A lone arginine supplies the only positive side chain in this site on a lipocalin-like domain-containing protein from Bacteroidota. The rest is a mix of aromatic, aliphatic, acidic and small polar residues, spread over strands and loops.

The target sequence: MIRQIQFILLSISFFAITSCADSGPYEDENLDPDLIGEWQEQTTDDRREVITFDSEGRSAFFYLNVVTGVIEGQYQPMEWYTINNYLHQISQSAGVFVSEYDVTDSILTLDSGTPIAFIKQ

The starting minibinder, 82 residues long: QEKMDAAKEKRRAFFAYDFIMTKYKKLKDASDEEKIAFLRKELNESARDVFPDTDDLSDDEVKERLIKMFEKYGLHVSELSQ

Folding the sequences together gives this model.
């Protein structure tokens, strides 16, 4: 909550000059309940991306090897929120990553230039 | 190994940076051997998609590969140069 407020205020101040004065009443941060859960990348690769979103605005990311059952790598919880159909994932070290998203029939598609599909677990 | 397209590479580099650099910053007082062992571990686990074929690299080449990838996407890596 506090980080989301600080991030919005910082973004508004920083981009007010470049983004015009279009801080319209509909740019609200949300926790889209359709995203809540665990999602596994739809791929033929043995090593698959897994993303989780919880109702408290926390997100996790890790790799699962579906043949060995081993979680490969370490992950840090990130914050998340949505504005319209855009998912924002916030890392204290890496900044904000924005993807267009769609959730239909337990398929999550994330698109930041190339769509990646996930299936709900 | 198939070449990853640029958008997928950027996304994977963002998450690899989050995994690696958050932990690496906490190792600033560790020995050089401990630091490089950590980097090699992550290159073979959390970041293998982005950094294939690193087993034969020297320690300096490992750091150079990480710096090159992260700076490509504007991710700060001053800790790796120390």
């Amino acid at each position: 909550m506090i980080r989301q407020i600080q991030f919005i205020l910082l973004s508004i101040s920083f981009f007010a000059i470049t983004s015009c004065a279009d801080s319209g009443p509909y740019e609200d941060e949300n926790l889209d309940p359709d995203l809540i859960g665990e999602w596994q990348e739809q791929t033929t690769d043995d090593r698959r991306e897994v993303i989780t979103f919880d109702s408290e605005g926390r997100s996790a990311f890790f790799y699962l090897n579906v043949v060995t059952g081993v979680i490969e790598g370490q992950y840090q919880p990130m914050e998340w929120y949505t504005i319209n159909n855009y998912l924002h994932q916030i890392s204290q070290s890496a900044g904000v990553f924005v993807s267009e998203y769609d959730v239909t029939d337990s398929i999550l598609t994330l698109d930041s230039g190339t769509p990646i599909a996930f299936i709900k677990q | 190994q198939e070449k990853m397209d640029a958008a997928k590479e950027k996304r994977r580099a963002f998450f690899a940076y989050d995994f690696i650099m958050t932990k690496y910053k906490k190792l600033k007082d560790a020995s050089d051997e401990e630091k490089i062992a950590f980097l090699r571990k992550e290159l073979n686990e959390s970041a293998r998609d982005v950094f294939p074929d690193t087993d034969d690299l020297s320690d300096d080449e490992v750091k150079e590969r990480l710096i090159k990838m992260f700076e490509k996407y504007g991710l700060h890596v001053s800790e790796l140069s120390q």

Every structure and every effect on binding described here is a computational prediction, not a measurement.

At the start, the binder's first helix sets Phe14 against target Phe97 and Phe15 against target Phe61, while its Lys8, Arg11 and Arg12 pair with target glutamates. The second helix meets that lone arginine, target Arg47. Each design is made from, and compared with, the best so far, called the baseline.

Is F19D bad news for predicted binding? No, it is good news: modelled binding rises. In the first helix, Phe19 rests against target Phe61, Gln74 and Tyr75, whereas Asp19 keeps only Tyr75. Binder Ser46 also comes to meet that tyrosine, and binder Asp18 gives up a hydrogen bond to target Ser93. A small polar residue may suit this loop better than a ring, though the contacts do not settle why. F19D enters the baseline.

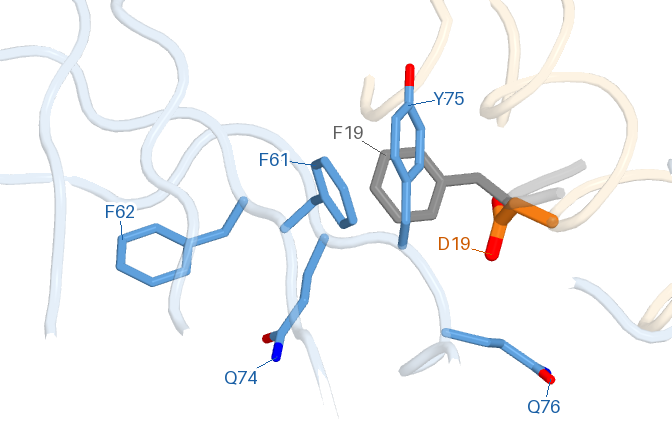
F19D, with the old side chain in gray, the new one in orange, and target residues including Phe61, Gln74 and Tyr75 in blue. Here and below, any dashes link polar atoms that lie close in one sampled model; only those that persist from model to model count as bonds in the text.

Do Y17W, D19G and E45A together weaken predicted binding? Yes, they do. Binder Trp17 keeps target Ala94 but loses Ser93, Gly19 only grazes target Tyr75, and Ala45 in the second helix lacks the backbone hydrogen bond to target Arg47. Glycine may also loosen the first helix, but the blame cannot be divided among the three. The baseline stands.

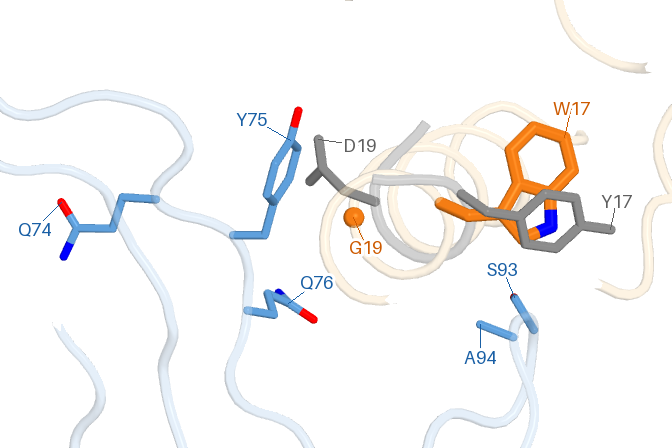
Y17W and D19G, shown with target Tyr75, Ser93 and Ala94.

Are M4K, D18S and T22S expected to enhance or reduce affinity? Neither: expected affinity stays about the same. Binder Lys4 finds target Thr114, where methionine had no steady partner. Ser18 keeps the hydrogen bond to target Ser91 but loses Met78 and the Ser93 backbone, and Ser22 stays against target Gln76 without bonding to Ser93. Gains and losses along the first helix may cancel, and the mutations are not kept.

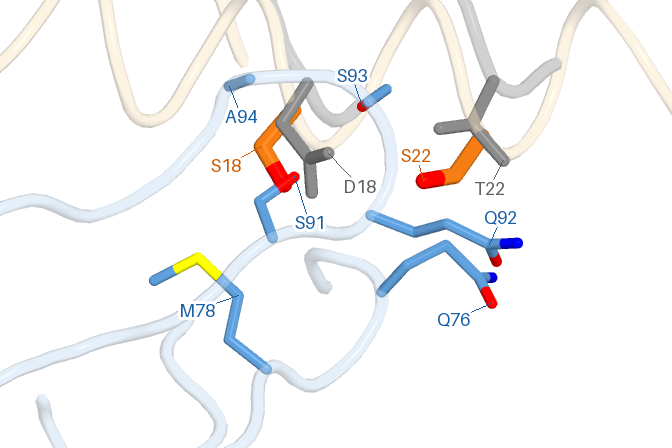
D18S and T22S, shown with target Gln76, Met78, Ser91 and Ser93.

Does the variant with D5S, T22N and D49M count as a gain, a loss or neutral for binding? It is a large predicted loss, and the binder can no longer be placed reliably. In the baseline, Asp5 hydrogen-bonds to target Thr114, Thr22 does so to target Ser93, and Asp49 forms a salt bridge with target Arg47. Disturbing these scattered polar links at once may be too much, and the design is dropped.

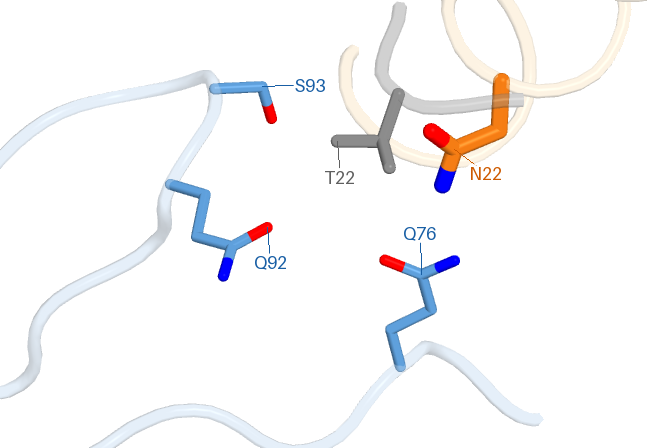
T22N, shown with target Gln76, Gln92 and Ser93.

If D49E went into the binder, would the complex be more or less stable? It is predicted to be less stable. The longer acid in the second helix preserves the salt bridge with target Arg47 and adds contact with Tyr63, while binder Asp18 gains a hydrogen bond to target Ser93. These contacts do not explain the decline. The baseline keeps its aspartate.

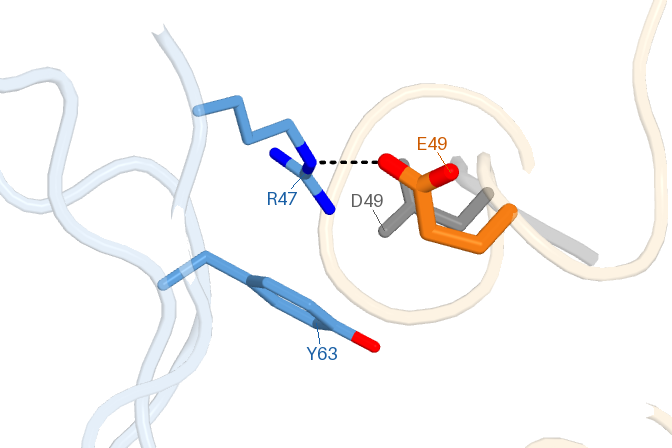
D49E, shown with target Arg47 and Tyr63.

Do F15S, D18E and S46G spell trouble for binding? Yes, predicted binding suffers badly, and no dependable arrangement emerges. Binder Phe15 normally nestles among target Phe61, Tyr75, Met78 and Gln89, a space serine is too small and polar to fill. The other mutations lengthen the acid facing target Ser91 and remove the side chain beside target Gly73 and Tyr75. Any of them could contribute, and none is kept.

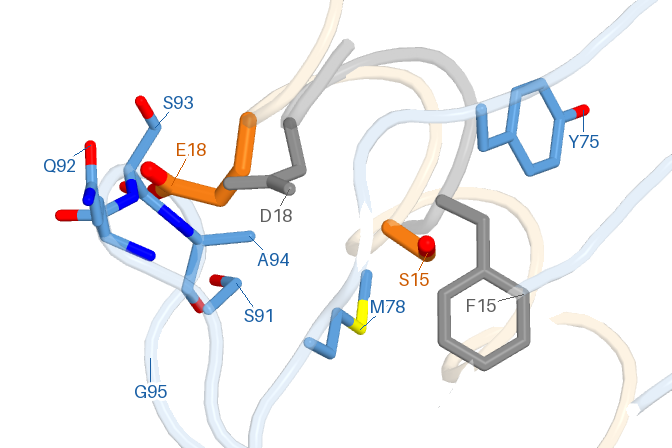
D18E and F15S laid onto the earlier design's pose, with target Tyr75, Met78, Ser91 and Ser93.

Does R12V weaken binding? Yes, it is predicted to. Binder Arg12 forms salt bridges from the first helix to target Glu41 and Glu49, whereas valine merely brushes target Tyr63 and Tyr75. New contacts appear near the binder's N-terminus, but in this baseline they apparently cannot repay the lost charge pairing. The baseline is unchanged.

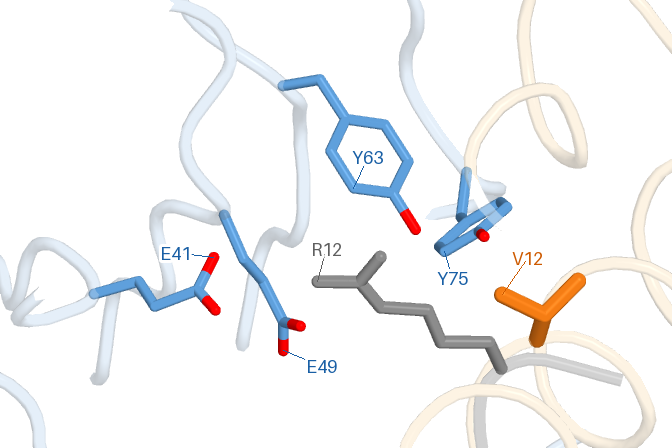
R12V, shown with target Glu41, Glu49, Tyr63 and Tyr75.

Should S46T be expected to raise or lower affinity? It is expected to do neither. In the second helix, threonine retains serine's contacts with target Gly73 and Tyr75, as suits a similar side chain. It adds a backbone hydrogen bond to target Arg47, while binder Thr22 loses its bond to target Ser93. The trade looks even, so the baseline stays.

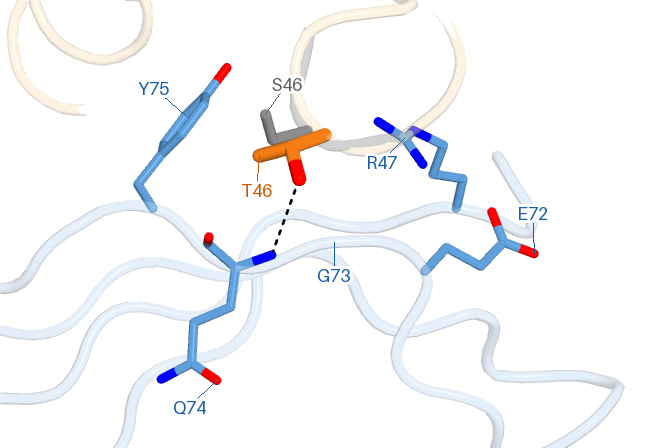
S46T, shown with target Arg47, Gly73 and Tyr75.

Is Y17L a gain, a loss or neutral for binding? It is a predicted loss. Binder Tyr17 lies across Ser93 and Ala94 in a target loop, and leucine reaches only Ala94. Binder Thr22 and Leu75 also lose their hold on that loop, which suggests that tyrosine's particular shape helps seat this region. Tyr17 stays.

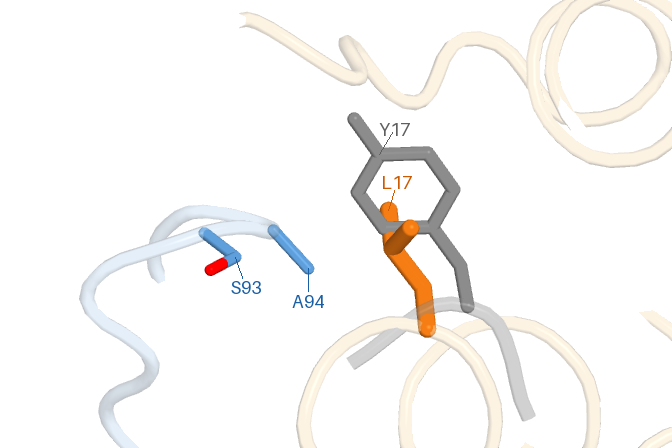
Y17L, shown with target Ser93 and Ala94.

With D49Y in the binder, would the complex be more or less stable? The computed complex is less stable. Tyrosine lies against target Arg47, Tyr63 and Glu72 and hydrogen-bonds to Glu72, but it forfeits the salt bridge with Arg47. Binder Ser46 also slips off target Gly73. A bulky neutral ring seems a poor exchange for the acid, despite touching more, and it is not kept.

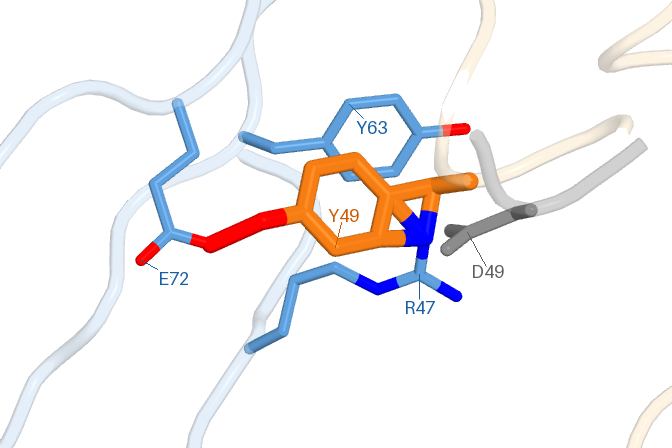
D49Y, shown with target Arg47, Tyr63 and Glu72.

Is F15T bad news for binding? Yes, predicted binding falls steeply, leaving the binder's position uncertain. This single mutation isolates the ring that sits among target Phe61, Tyr75, Met78 and Gln89. Threonine is short, partly polar and less at home in a helix, so it probably leaves that largely hydrophobic hollow unfilled. The earlier design containing F15S fits the same reading, and Phe15 stays.

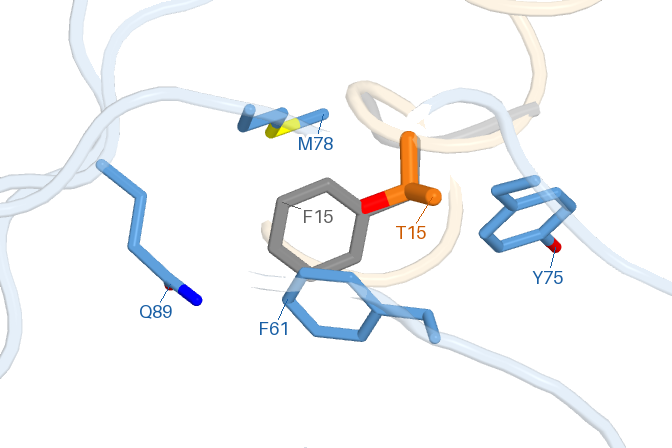
F15T laid onto the earlier design's pose, with target Phe61, Tyr75, Met78 and Gln89.

Do A7L, D18E and L75I weaken binding? Yes, the predicted weakening is severe, with no trustworthy placement on the target. In the baseline, Ala7 sits against target Gly113, Asp18 bonds to target Ser91 and Ser93, and the binder's loop residue Leu75 touches target Ala94. Larger side chains at 7 and 18 could crowd these loops. D18E has now appeared in two collapses, but never alone, so it is only a suspect. The baseline stands.

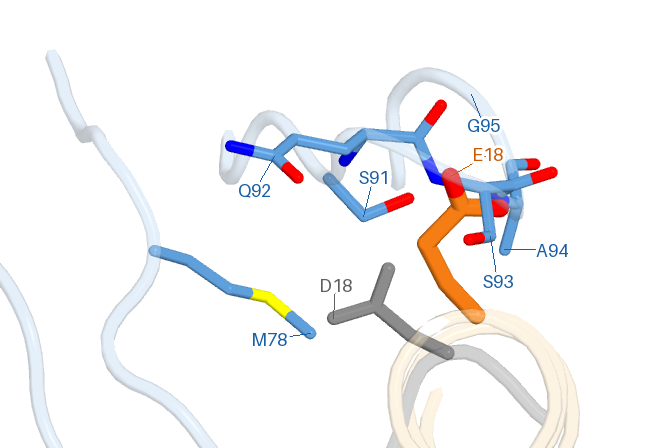
D18E laid onto the earlier design's pose, with target Met78, Ser91 and Ser93.

Are M4K, S46T and D49E together expected to enhance or reduce affinity? They are expected to enhance it greatly. Binder Lys4 now lies against target Ile116, and Thr46 only skims target Tyr75. Binder Glu49 replaces the salt bridge to target Arg47 with a backbone hydrogen bond and reaches target Gly73. Along the first helix, Lys3, Ala7 and Lys10 pick up target Thr114, Ile116 and Phe97 respectively, while Arg12 loses its bridge to target Glu41.

Earlier, S46T alone is neutral, D49E alone is unfavorable, and M4K belongs to a neutral set. The combination appears to seat the binder differently, so the benefit belongs to the group. All three enter the baseline.

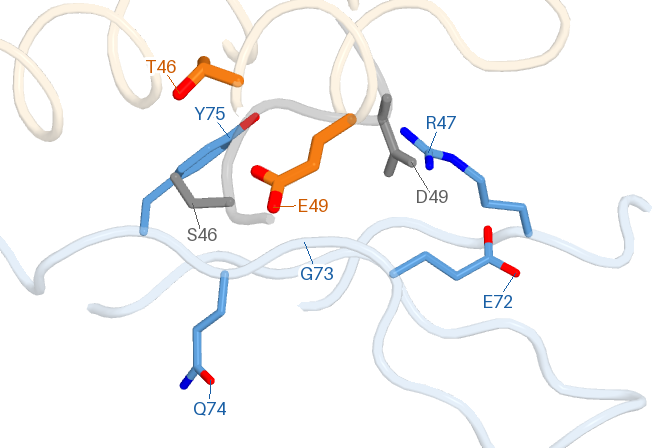
D49E and S46T, with the old binder laid onto the new pose beside target Arg47, Gly73 and Tyr75.

Is the variant with D5N, R12V and A30L a gain, a loss or neutral for binding? It is a predicted gain. Binder positions 5 and 30, in the first helix and a loop, have no steady target partner before or after. Val12 keeps arginine's contact with target Phe61 but gives up Tyr63 and the salt bridge to target Glu49. Arginine has already lost target Glu41 in this baseline, so replacing it may cost less than before. The contacts do not explain the gain or show which mutation supplies it. All three are carried forward.

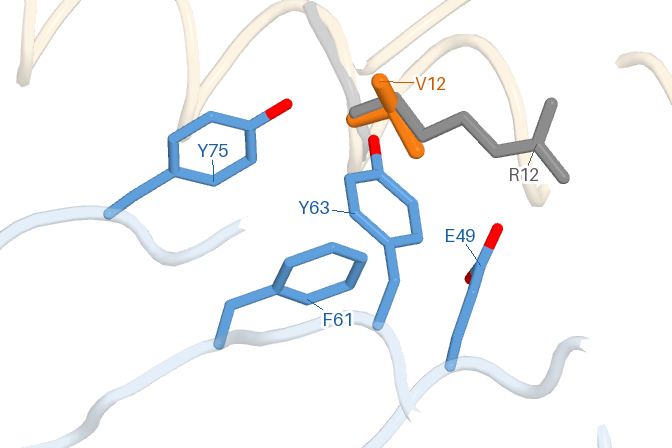
R12V, shown with target Glu49, Phe61 and Tyr63.

If E49D went into the binder, would the complex be more or less stable? It is predicted to be far less stable. Aspartate restores the salt bridge with target Arg47, but the binder shifts. Its Lys4 and Lys8 leave target Ile116, and its Arg11 leaves target Leu110 while pairing with target Glu49. The shorter acid may draw the binder out of a better seating. Since aspartate is preferred in the earlier baseline, the better length evidently depends on the surrounding sequence. Glutamate stays.

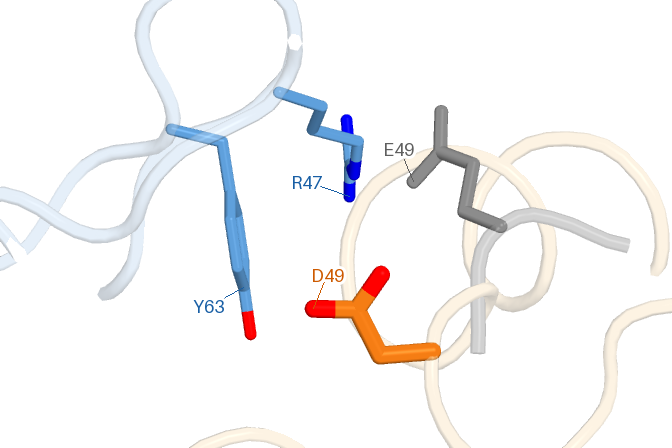
E49D, with the old binder laid onto the new pose beside target Arg47 and Tyr63.

Are F14Y, V50M and L75M bad news for binding? Yes, modelled binding suffers. Binder Phe14 fits among target Met78, Gln89, Ser91 and the stretch from Ala94 to Phe97, but tyrosine retains only Ala94 and Phe97. Binder Met50 remains at the fringe of the interface, and Met75 still touches target Ala94. A poorly accommodated hydroxyl is a plausible cause, though it is not tested alone. The baseline stands.

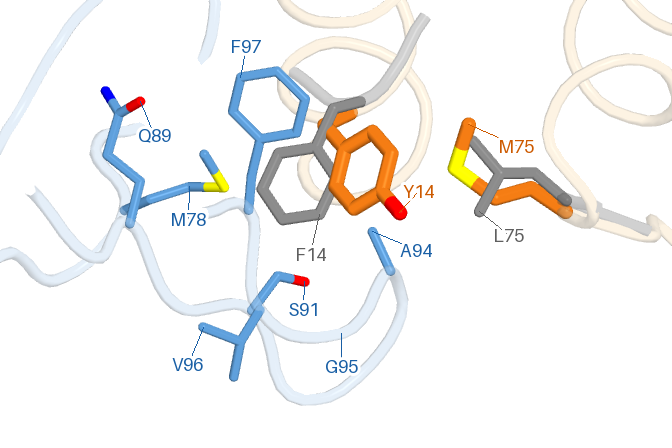
F14Y and L75M, shown with target Met78, Gln89, Ala94 and Phe97.

Does M21F weaken binding? Yes, sharply, in the prediction. Met21 in the first helix rests on target Ser93, which phenylalanine hardly reaches, and binder Asp19 loses its packing against target Gln76. A flexible chain may follow this loop better than a rigid ring, although such modest changes do not fully explain so large a drop. Met21 stays.

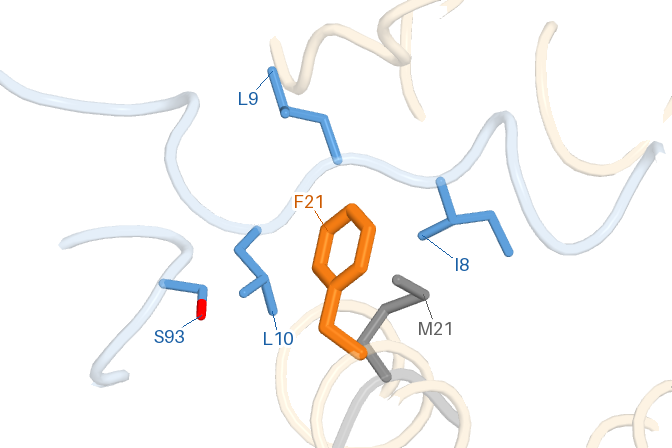
M21F, with the old binder laid onto the new pose and target Ile8, Leu9, Leu10 and Ser93 drawn.

Is D18V expected to enhance or reduce affinity? It is expected to reduce it greatly. Binder Asp18 touches target Met78 and hydrogen-bonds to Ser91. Valine lies against target Ser91 and Ala94 but cannot make that bond, and binder Phe14 loses contact with those same residues. Serine at 18 keeps the bond in an earlier, neutral design, which supports the inference that a compact hydrogen-bonding group matters here. Asp18 stays.

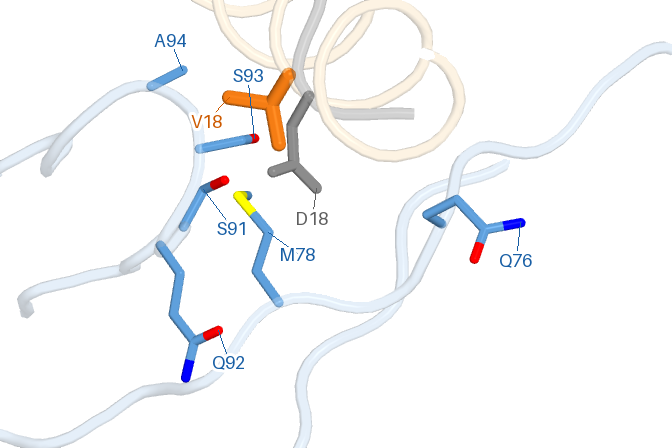
D18V, shown with target Met78, Ser91 and Ala94.

Do F14M, D18W and V50F amount to a gain, a loss or no change in binding? They give a large predicted loss, with no credible docked structure. The mutations remove the ring beside target Phe97, put a bulky indole where aspartate bonds to target Ser91, and enlarge a second-helix residue near target Arg47. Lost fit and crowding are both plausible, but cannot be separated. None is kept.

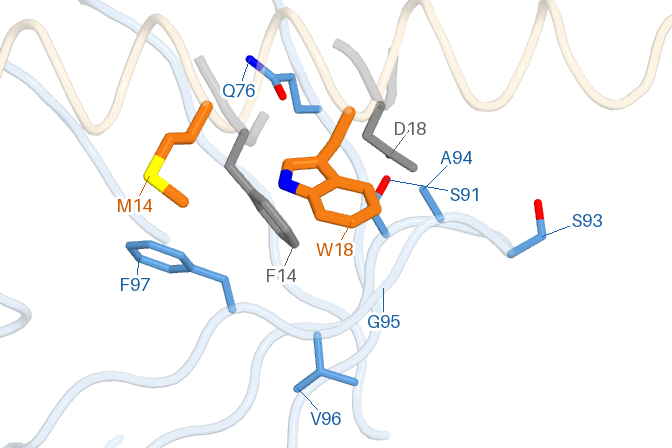
D18W and F14M, shown with target Ser91, Ala94 and Phe97.

The best design overall carries M4K, D5N, R12V, F19D, A30L, S46T and D49E, and is predicted to bind far better than the start, with a confidently modelled interface.

Its sequence: QEKKNAAKEKRVAFFAYDDIMTKYKKLKDLSDEEKIAFLRKELNETAREVFPDTDDLSDDEVKERLIKMFEKYGLHVSELSQ

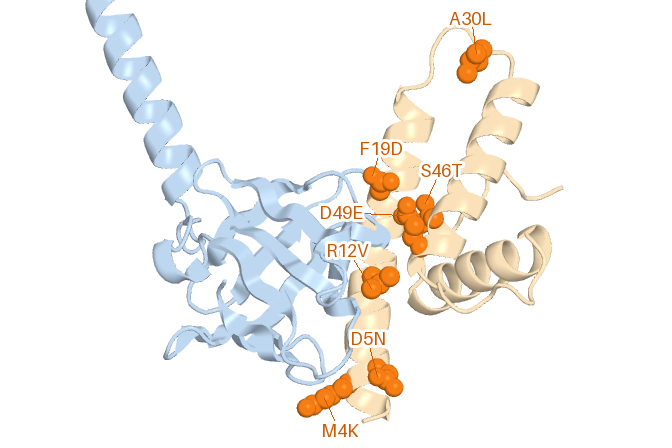
The whole final complex, with the target in pale blue, the binder in pale orange, and side chains that differ from the start as orange spheres.

Against this target, the predictions favor a helix that presents two phenylalanines: Phe15 against target Phe61, Tyr75 and Met78, and Phe14 between target Met78 and Phe97. Beside them, they favor a compact hydrogen-bonding residue at binder position 18 for target Ser91, with Tyr17 and Met21 covering target Ser93. Binder position 19 does better with aspartate than phenylalanine, and in the final model it bonds to the backbone of target Gln76. Farther out, the predictions favor binder Lys4, Thr46 and Glu49 as a set, with the lysine on target Ile116 and the glutamate by target Arg47 and Gly73.

They disfavor a small polar residue at binder position 15, leucine at 17, valine at 18, phenylalanine at 21 and tyrosine at 49. Replacing Phe14 or enlarging residue 18 also looks risky, though that evidence comes from combined mutations. Salt bridges from binder positions 12 and 49 are worth keeping only when they suit the seating of the whole binder, and the best predicted design does without both.